# An antibody Fv against a Sel1 repeat protein

A helical tyrosine stood out in this site on a bacterial Sel1 repeat family protein, with the antibody's heavy-chain loops gathered around its ring. Across the site, a lysine-rich helix faced the light chain.

Target sequence: MKSATHATSLFTAIPLSLLLLAGCSSTTQQEEQLNNPDWVMEKVEEAYKKKEYERAFHLLFPVAVAGDARAQYTLGYLYHHGFGVEKDDQQAMQWIQRAAAQGHAKAIKALKNR

Starting Fv: VH: QVQLQQPGAELVQPGTSVRLSCKASGYAFTPYKIHWVKQRPGQGLEWIGEIFPHDGETNYNEKFKTKATLTVDKSSSTAYMQLSSLTSEDSAVYYCTRLNVFYDSFDYWGQGTLVTVSA VL: DIQMTQSPASLSASVGETVTITCRASGNIYNLLAWYQQKQGKSPQLLVYNAKSLADGVPSRFSGSESGTQYSLKINSLQPEDFGSYYCQHLFDNPYTFGSGTKLELK

All structures and effects on binding described here came from computation, and none was measured. HC and LC mark the binder's heavy and light chains, and residues without either label belong to the target. Numbering is sequential along each chain.

## The lysine-rich helix and the CDR-H3 contacts

Design 1 made LC Y30→S in CDR-L1, removing a ring that lay against target A105 and I108. Predicted binding was far worse than that of the starting Fv, which remained the working design. The variant could not be placed reliably, but serine was probably too small and polar to cover this nonpolar patch.

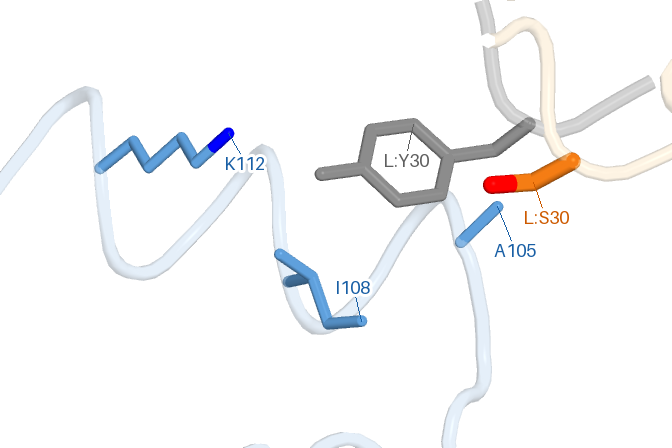
LC Y30→S, with the old side chain in gray, the new one in orange, and target A105, I108 and K112 in blue. Dashes in these pictures mark polar contacts in a single prediction; the discussion ignores those that don't recur across predictions.

Design 2, HC D104→Y, replaced the CDR-H3 aspartate that formed a salt bridge with target K106. Computed affinity stood far below that of the working design. No dependable structure emerged, though loss of the charge pair was a likely cause.

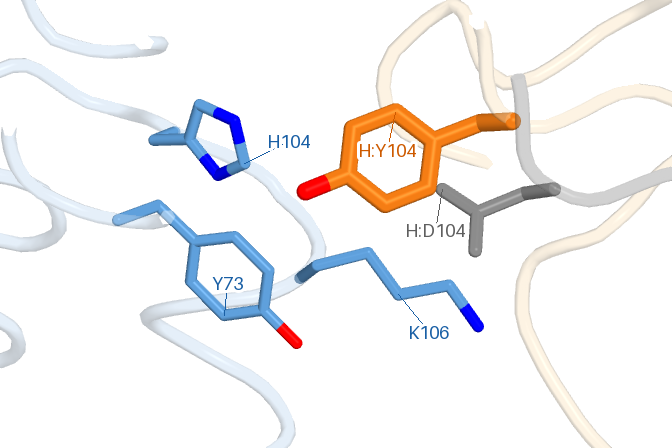
HC D104→Y beside target Y73, H104 and K106.

Design 3, LC Y30→W, enlarged the ring resting on A105 and I108. This variant was predicted to be a much weaker binder. Its contacts were uncertain, and the indole may have been too bulky for the space.

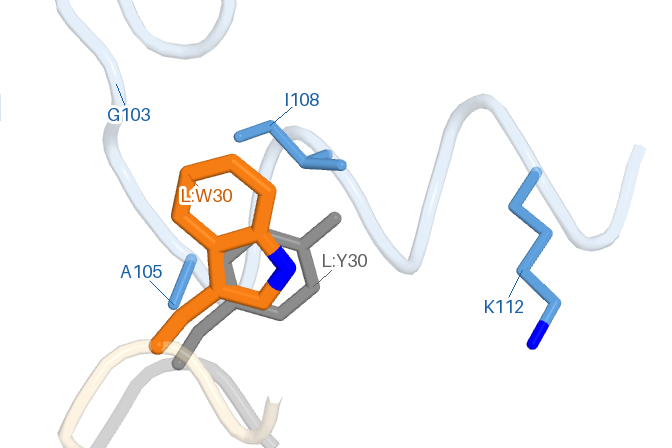
LC Y30→W with target G103, A105, I108 and K112.

Design 4 combined HC F102→K with LC F92→Q. The first phenylalanine sat against target V44, E45 and Y48, and the second, in CDR-L3, against K109 and K112. Modelled binding moved sharply downward, leaving no trustworthy pose. Trading both rings for flexible polar chains probably cost nonpolar packing, but their separate effects were unknown.

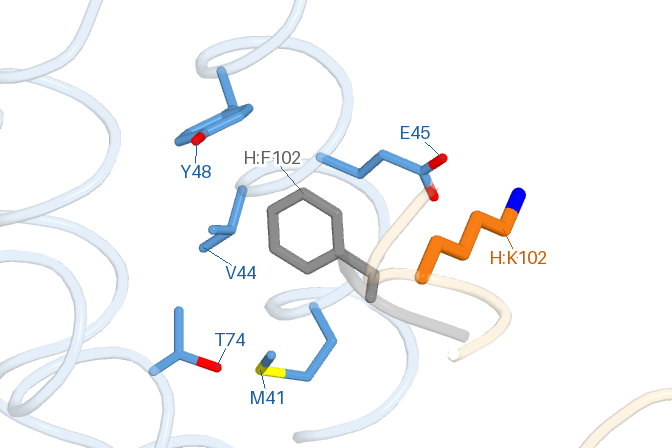
HC F102→K, laid onto the earlier design's pose, near target V44, E45 and Y48.

Design 5 paired HC H54→I with HC V101→F. The CDR-H2 histidine hydrogen-bonded to the backbone of target H81 and touched F83, while the valine met Y77. Together the mutations loosened predicted binding. Without a reliable structure, either the missing hydrogen bond or crowding by the new ring remained plausible.

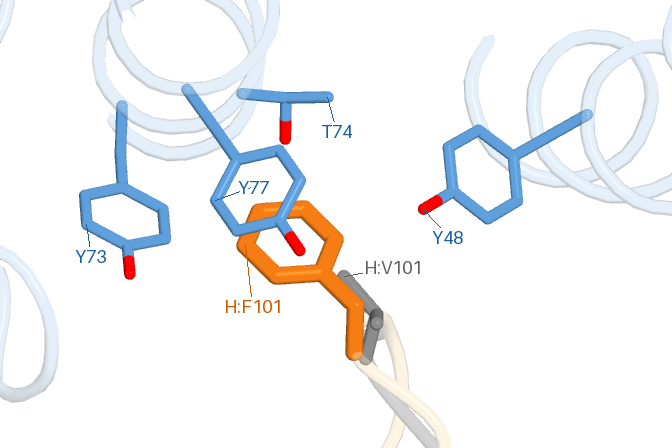
HC V101→F among target Y48, Y73, T74 and Y77.

Design 6 lengthened the salt-bridge partner of K106 through HC D104→E and replaced the ring on K109 and K112 through LC F92→L. Recognition was predicted to deteriorate greatly, and the new contacts could not be assigned. Since the charge was retained, side-chain length or shape presumably mattered at one or both positions.

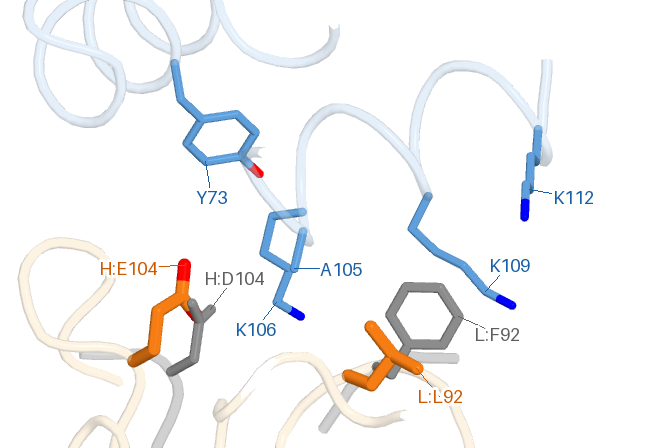
LC F92→L and HC D104→E with target K106, K109 and K112.

Design 7 joined LC F92→L to HC V101→L, which enlarged the residue touching Y77. Computed binding was far worse than that of the working design, again without a settled pose. Suspicion fell on the recurring loss of the LC F92 ring, although this leucine was never tested alone.

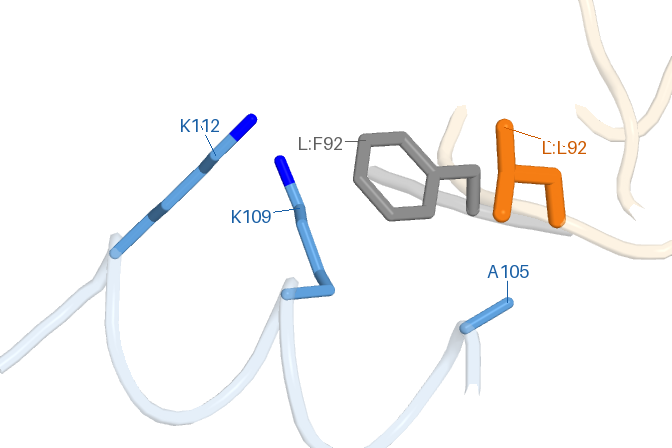
LC F92→L beside target A105, K109 and K112.

Design 8, HC Y103→E, removed a tyrosine that touched and hydrogen-bonded to target E45. Predicted affinity stood above that of the starting Fv, and this became the working design. The glutamate held no steady contact. In CDR-H1, HC T30 gained a hydrogen bond to K51 and HC P31 packed against that lysine, while HC Y32 left Y48. A shift in seating may have helped, since local chemistry did not explain a gain from placing one acid near another.

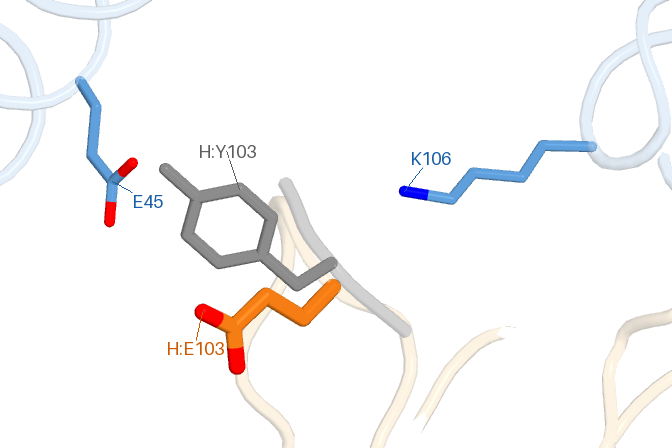
HC Y103→E with target E45 and K106.

Design 9, LC Y30→K, put a charged chain in place of the ring on A105 and I108. The variant was modelled as a much weaker binder, with no clear placement. A positive charge probably suited neither the nonpolar patch nor the target lysines around it.

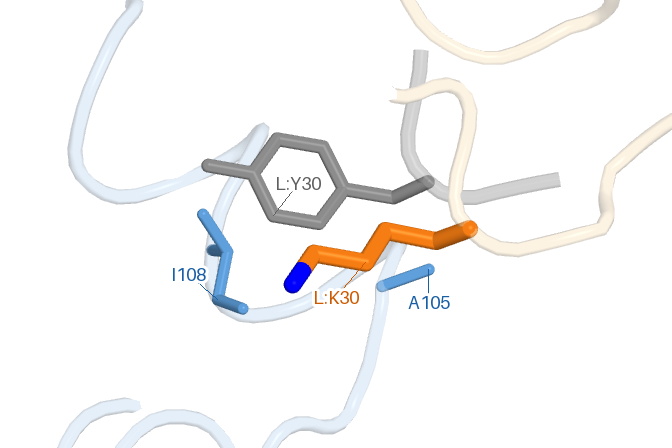
LC Y30→K beside target A105 and I108.

## CDR-H2 and CDR-L3

Design 10, HC F52→W, expanded the ring lying on target H81 and F83. The predicted direction for binding was downward. Tryptophan kept both partners, but other contacts shifted: HC Y32 and HC N100 gained some, whereas HC V101, LC F92 and LC Y96 lost packing on Y48, I108 and K109, respectively. The larger ring may have tilted the Fv.

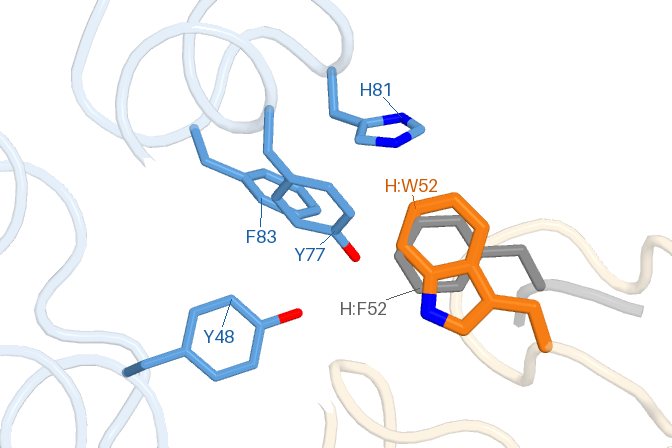
HC F52→W among target Y48, Y77, H81 and F83.

Design 11, LC F92→Y, added a hydroxyl to the ring that now touched I108, K109 and K112. The mutation loosened modelled binding. Tyrosine met A105 and K109, with a backbone hydrogen bond to the latter, but gave up I108 and K112. LC Y30 also lost I108, suggesting that accommodating the hydroxyl uncovered useful nonpolar surface.

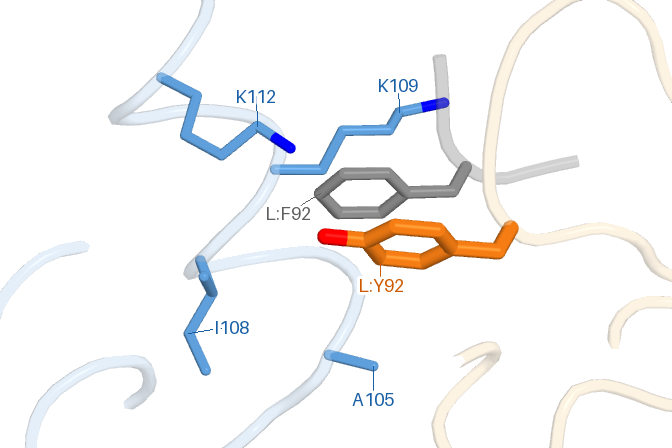
LC F92→Y with target A105, I108, K109 and K112.

Design 12, HC H54→F, replaced the histidine that bonded to the H81 backbone and rested on F83. Recognition was expected to deteriorate. Phenylalanine still reached F83 but could not supply the hydrogen bond, so histidine's polarity or compact shape appeared useful beside this target loop.

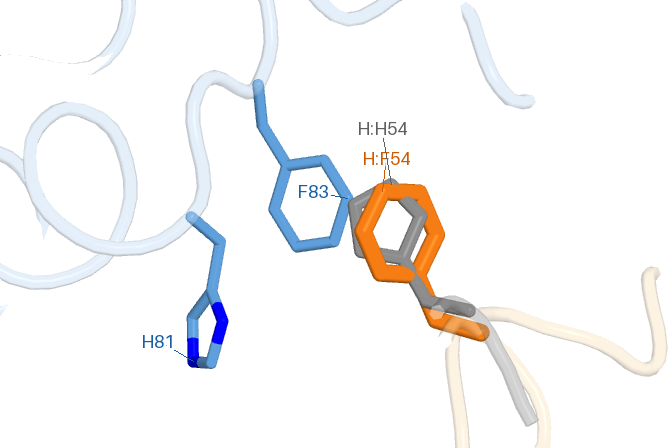
HC H54→F beside target H81 and F83.

## The helix carrying E45 and K49

Design 13, HC Y32→Q, changed a CDR-H1 ring that by then only grazed target K49. Predicted binding was better than that of the working design, and the mutation was carried forward. Glutamine packed against K49, perhaps because a flexible polar chain fitted there more easily. The contacts explained this only partly: HC R98 drew near the like-charged K49, and hydrogen bonds to K51 and K109 disappeared.

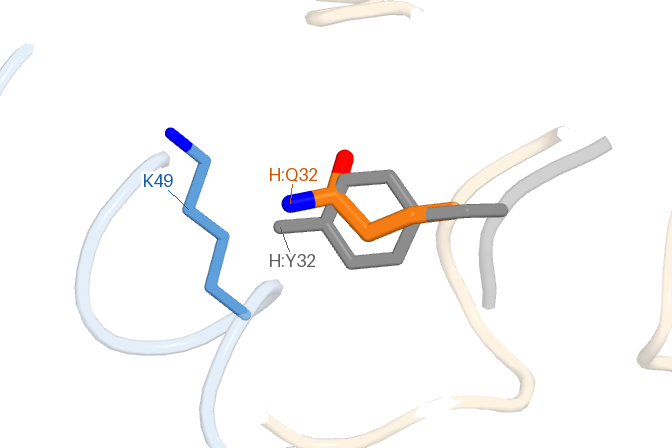
HC Y32→Q beside target K49.

Design 14, HC E103→Y, restored the original tyrosine where the glutamate now sat close to the like-charged E45. Computed affinity stood below that of the working design, so glutamate stayed. The ring touched E45 without its former hydrogen bond. Removing a repulsion should ordinarily help, and the contacts left this preference unexplained.

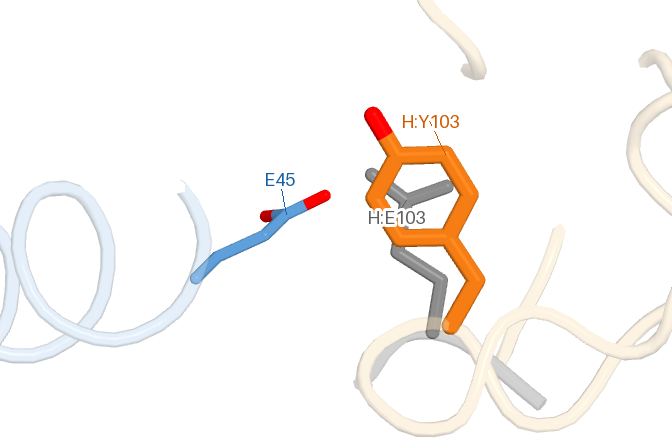
HC E103→Y beside target E45.

## The F83 loop and the light-chain face

Design 15 combined HC D55→N and LC L91→M, at positions with no lasting target contact. The variant was a stronger predicted binder and became the working design. Asparagine brushed H81, LC M91 made a backbone hydrogen bond to K109, and LC F92 and LC Y96 gained packing on K112 and K109, respectively. CDR-L3 may have settled more closely, but neither mutation could be credited alone.

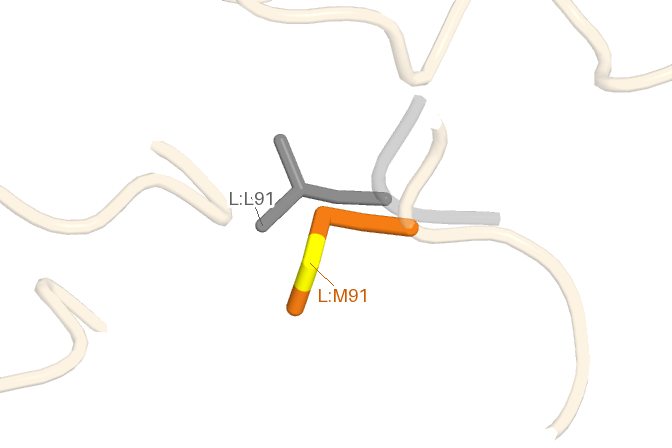
LC L91→M, with no target residue near enough to be drawn.

Design 16, HC H54→L, replaced a histidine whose only partner was now F83. Modelled binding went steeply downward. Leucine still touched F83, but across the interface K109 lost LC Y96 packing and exchanged its hydrogen bond with LC M91 for one with LC F92. Histidine may therefore have helped position the whole Fv, even without its bond to H81.

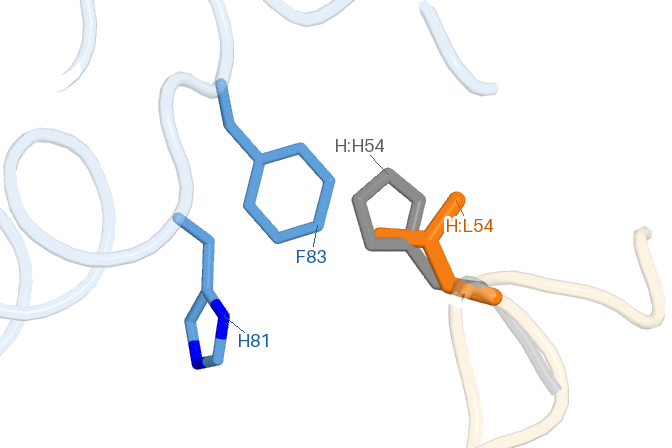
HC H54→L with target H81 and F83.

Design 17 made LC Y30→V, over A105 and I108, along with LC D93→S, which removed a salt bridge to K112. The pair roughly preserved predicted binding and was not carried forward. Valine retained both nonpolar contacts, serine grazed N113, and LC F92 gained a backbone hydrogen bond to N113. A compact hydrophobic residue apparently could cover the patch, though the two mutations might have offset each other.

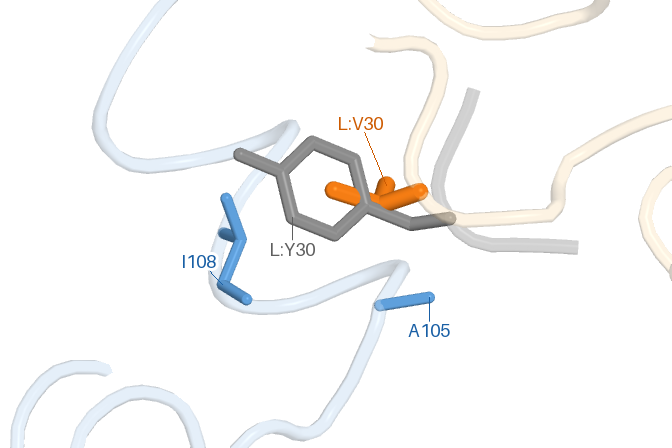
LC Y30→V beside target A105 and I108.

Design 18 paired LC Y30→S with LC L32→V, shrinking both the ring on A105 and I108 and the leucine on A105. Recognition was predicted to deteriorate severely. Serine scarcely reached A105, and valine made no stable contact. A new salt bridge from LC D93 to K109 seemingly could not repay the lost packing and lost backbone hydrogen bonds to K106 and K109.

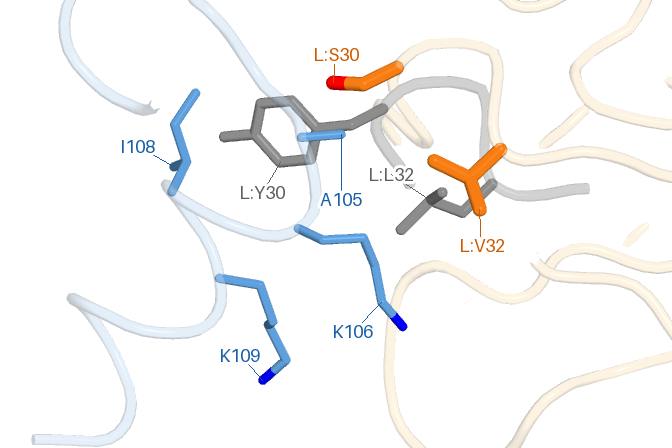
LC Y30→S and LC L32→V with target A105, K106, I108 and K109.

## The whole interface

Design 15 was the best overall, with predicted binding far better than at the start. It carried HC Y32→Q, HC D55→N, HC Y103→E and LC L91→M.

Its sequence: VH: QVQLQQPGAELVQPGTSVRLSCKASGYAFTPQKIHWVKQRPGQGLEWIGEIFPHNGETNYNEKFKTKATLTVDKSSSTAYMQLSSLTSEDSAVYYCTRLNVFEDSFDYWGQGTLVTVSA VL: DIQMTQSPASLSASVGETVTITCRASGNIYNLLAWYQQKQGKSPQLLVYNAKSLADGVPSRFSGSESGTQYSLKINSLQPEDFGSYYCQHMFDNPYTFGSGTKLELK

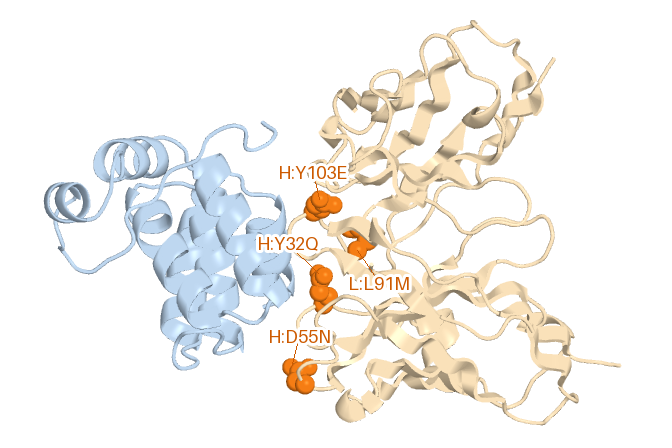
The final complex, with the target in pale blue, the binder in pale orange, and side chains changed from the start as orange spheres.

Along the target's lysine-rich helix, the predictions favored well-fitted nonpolar cover for A105 and I108. That meant tyrosine at LC 30, or valine when paired with LC D93→S, together with LC L32 and the unsubstituted ring of LC F92. They also favored HC D104 opposite K106, while K109 was held by the LC M91 backbone and LC Y96.

Around target Y48, the favored design retained the nonpolar HC P31 and HC F102, with HC V101 on Y77, although none was varied alone. Glutamine at HC 32 and glutamate at HC 103 were each preferred to tyrosine. Beside H81 and F83, the predictions favored phenylalanine at HC 52 and histidine at HC 54.

They argued against serine or lysine at LC 30, tryptophan at LC 30 or HC 52, a hydroxyl on the LC 92 ring, purely hydrophobic residues at HC 54, and trading the acid at HC 104 for a ring.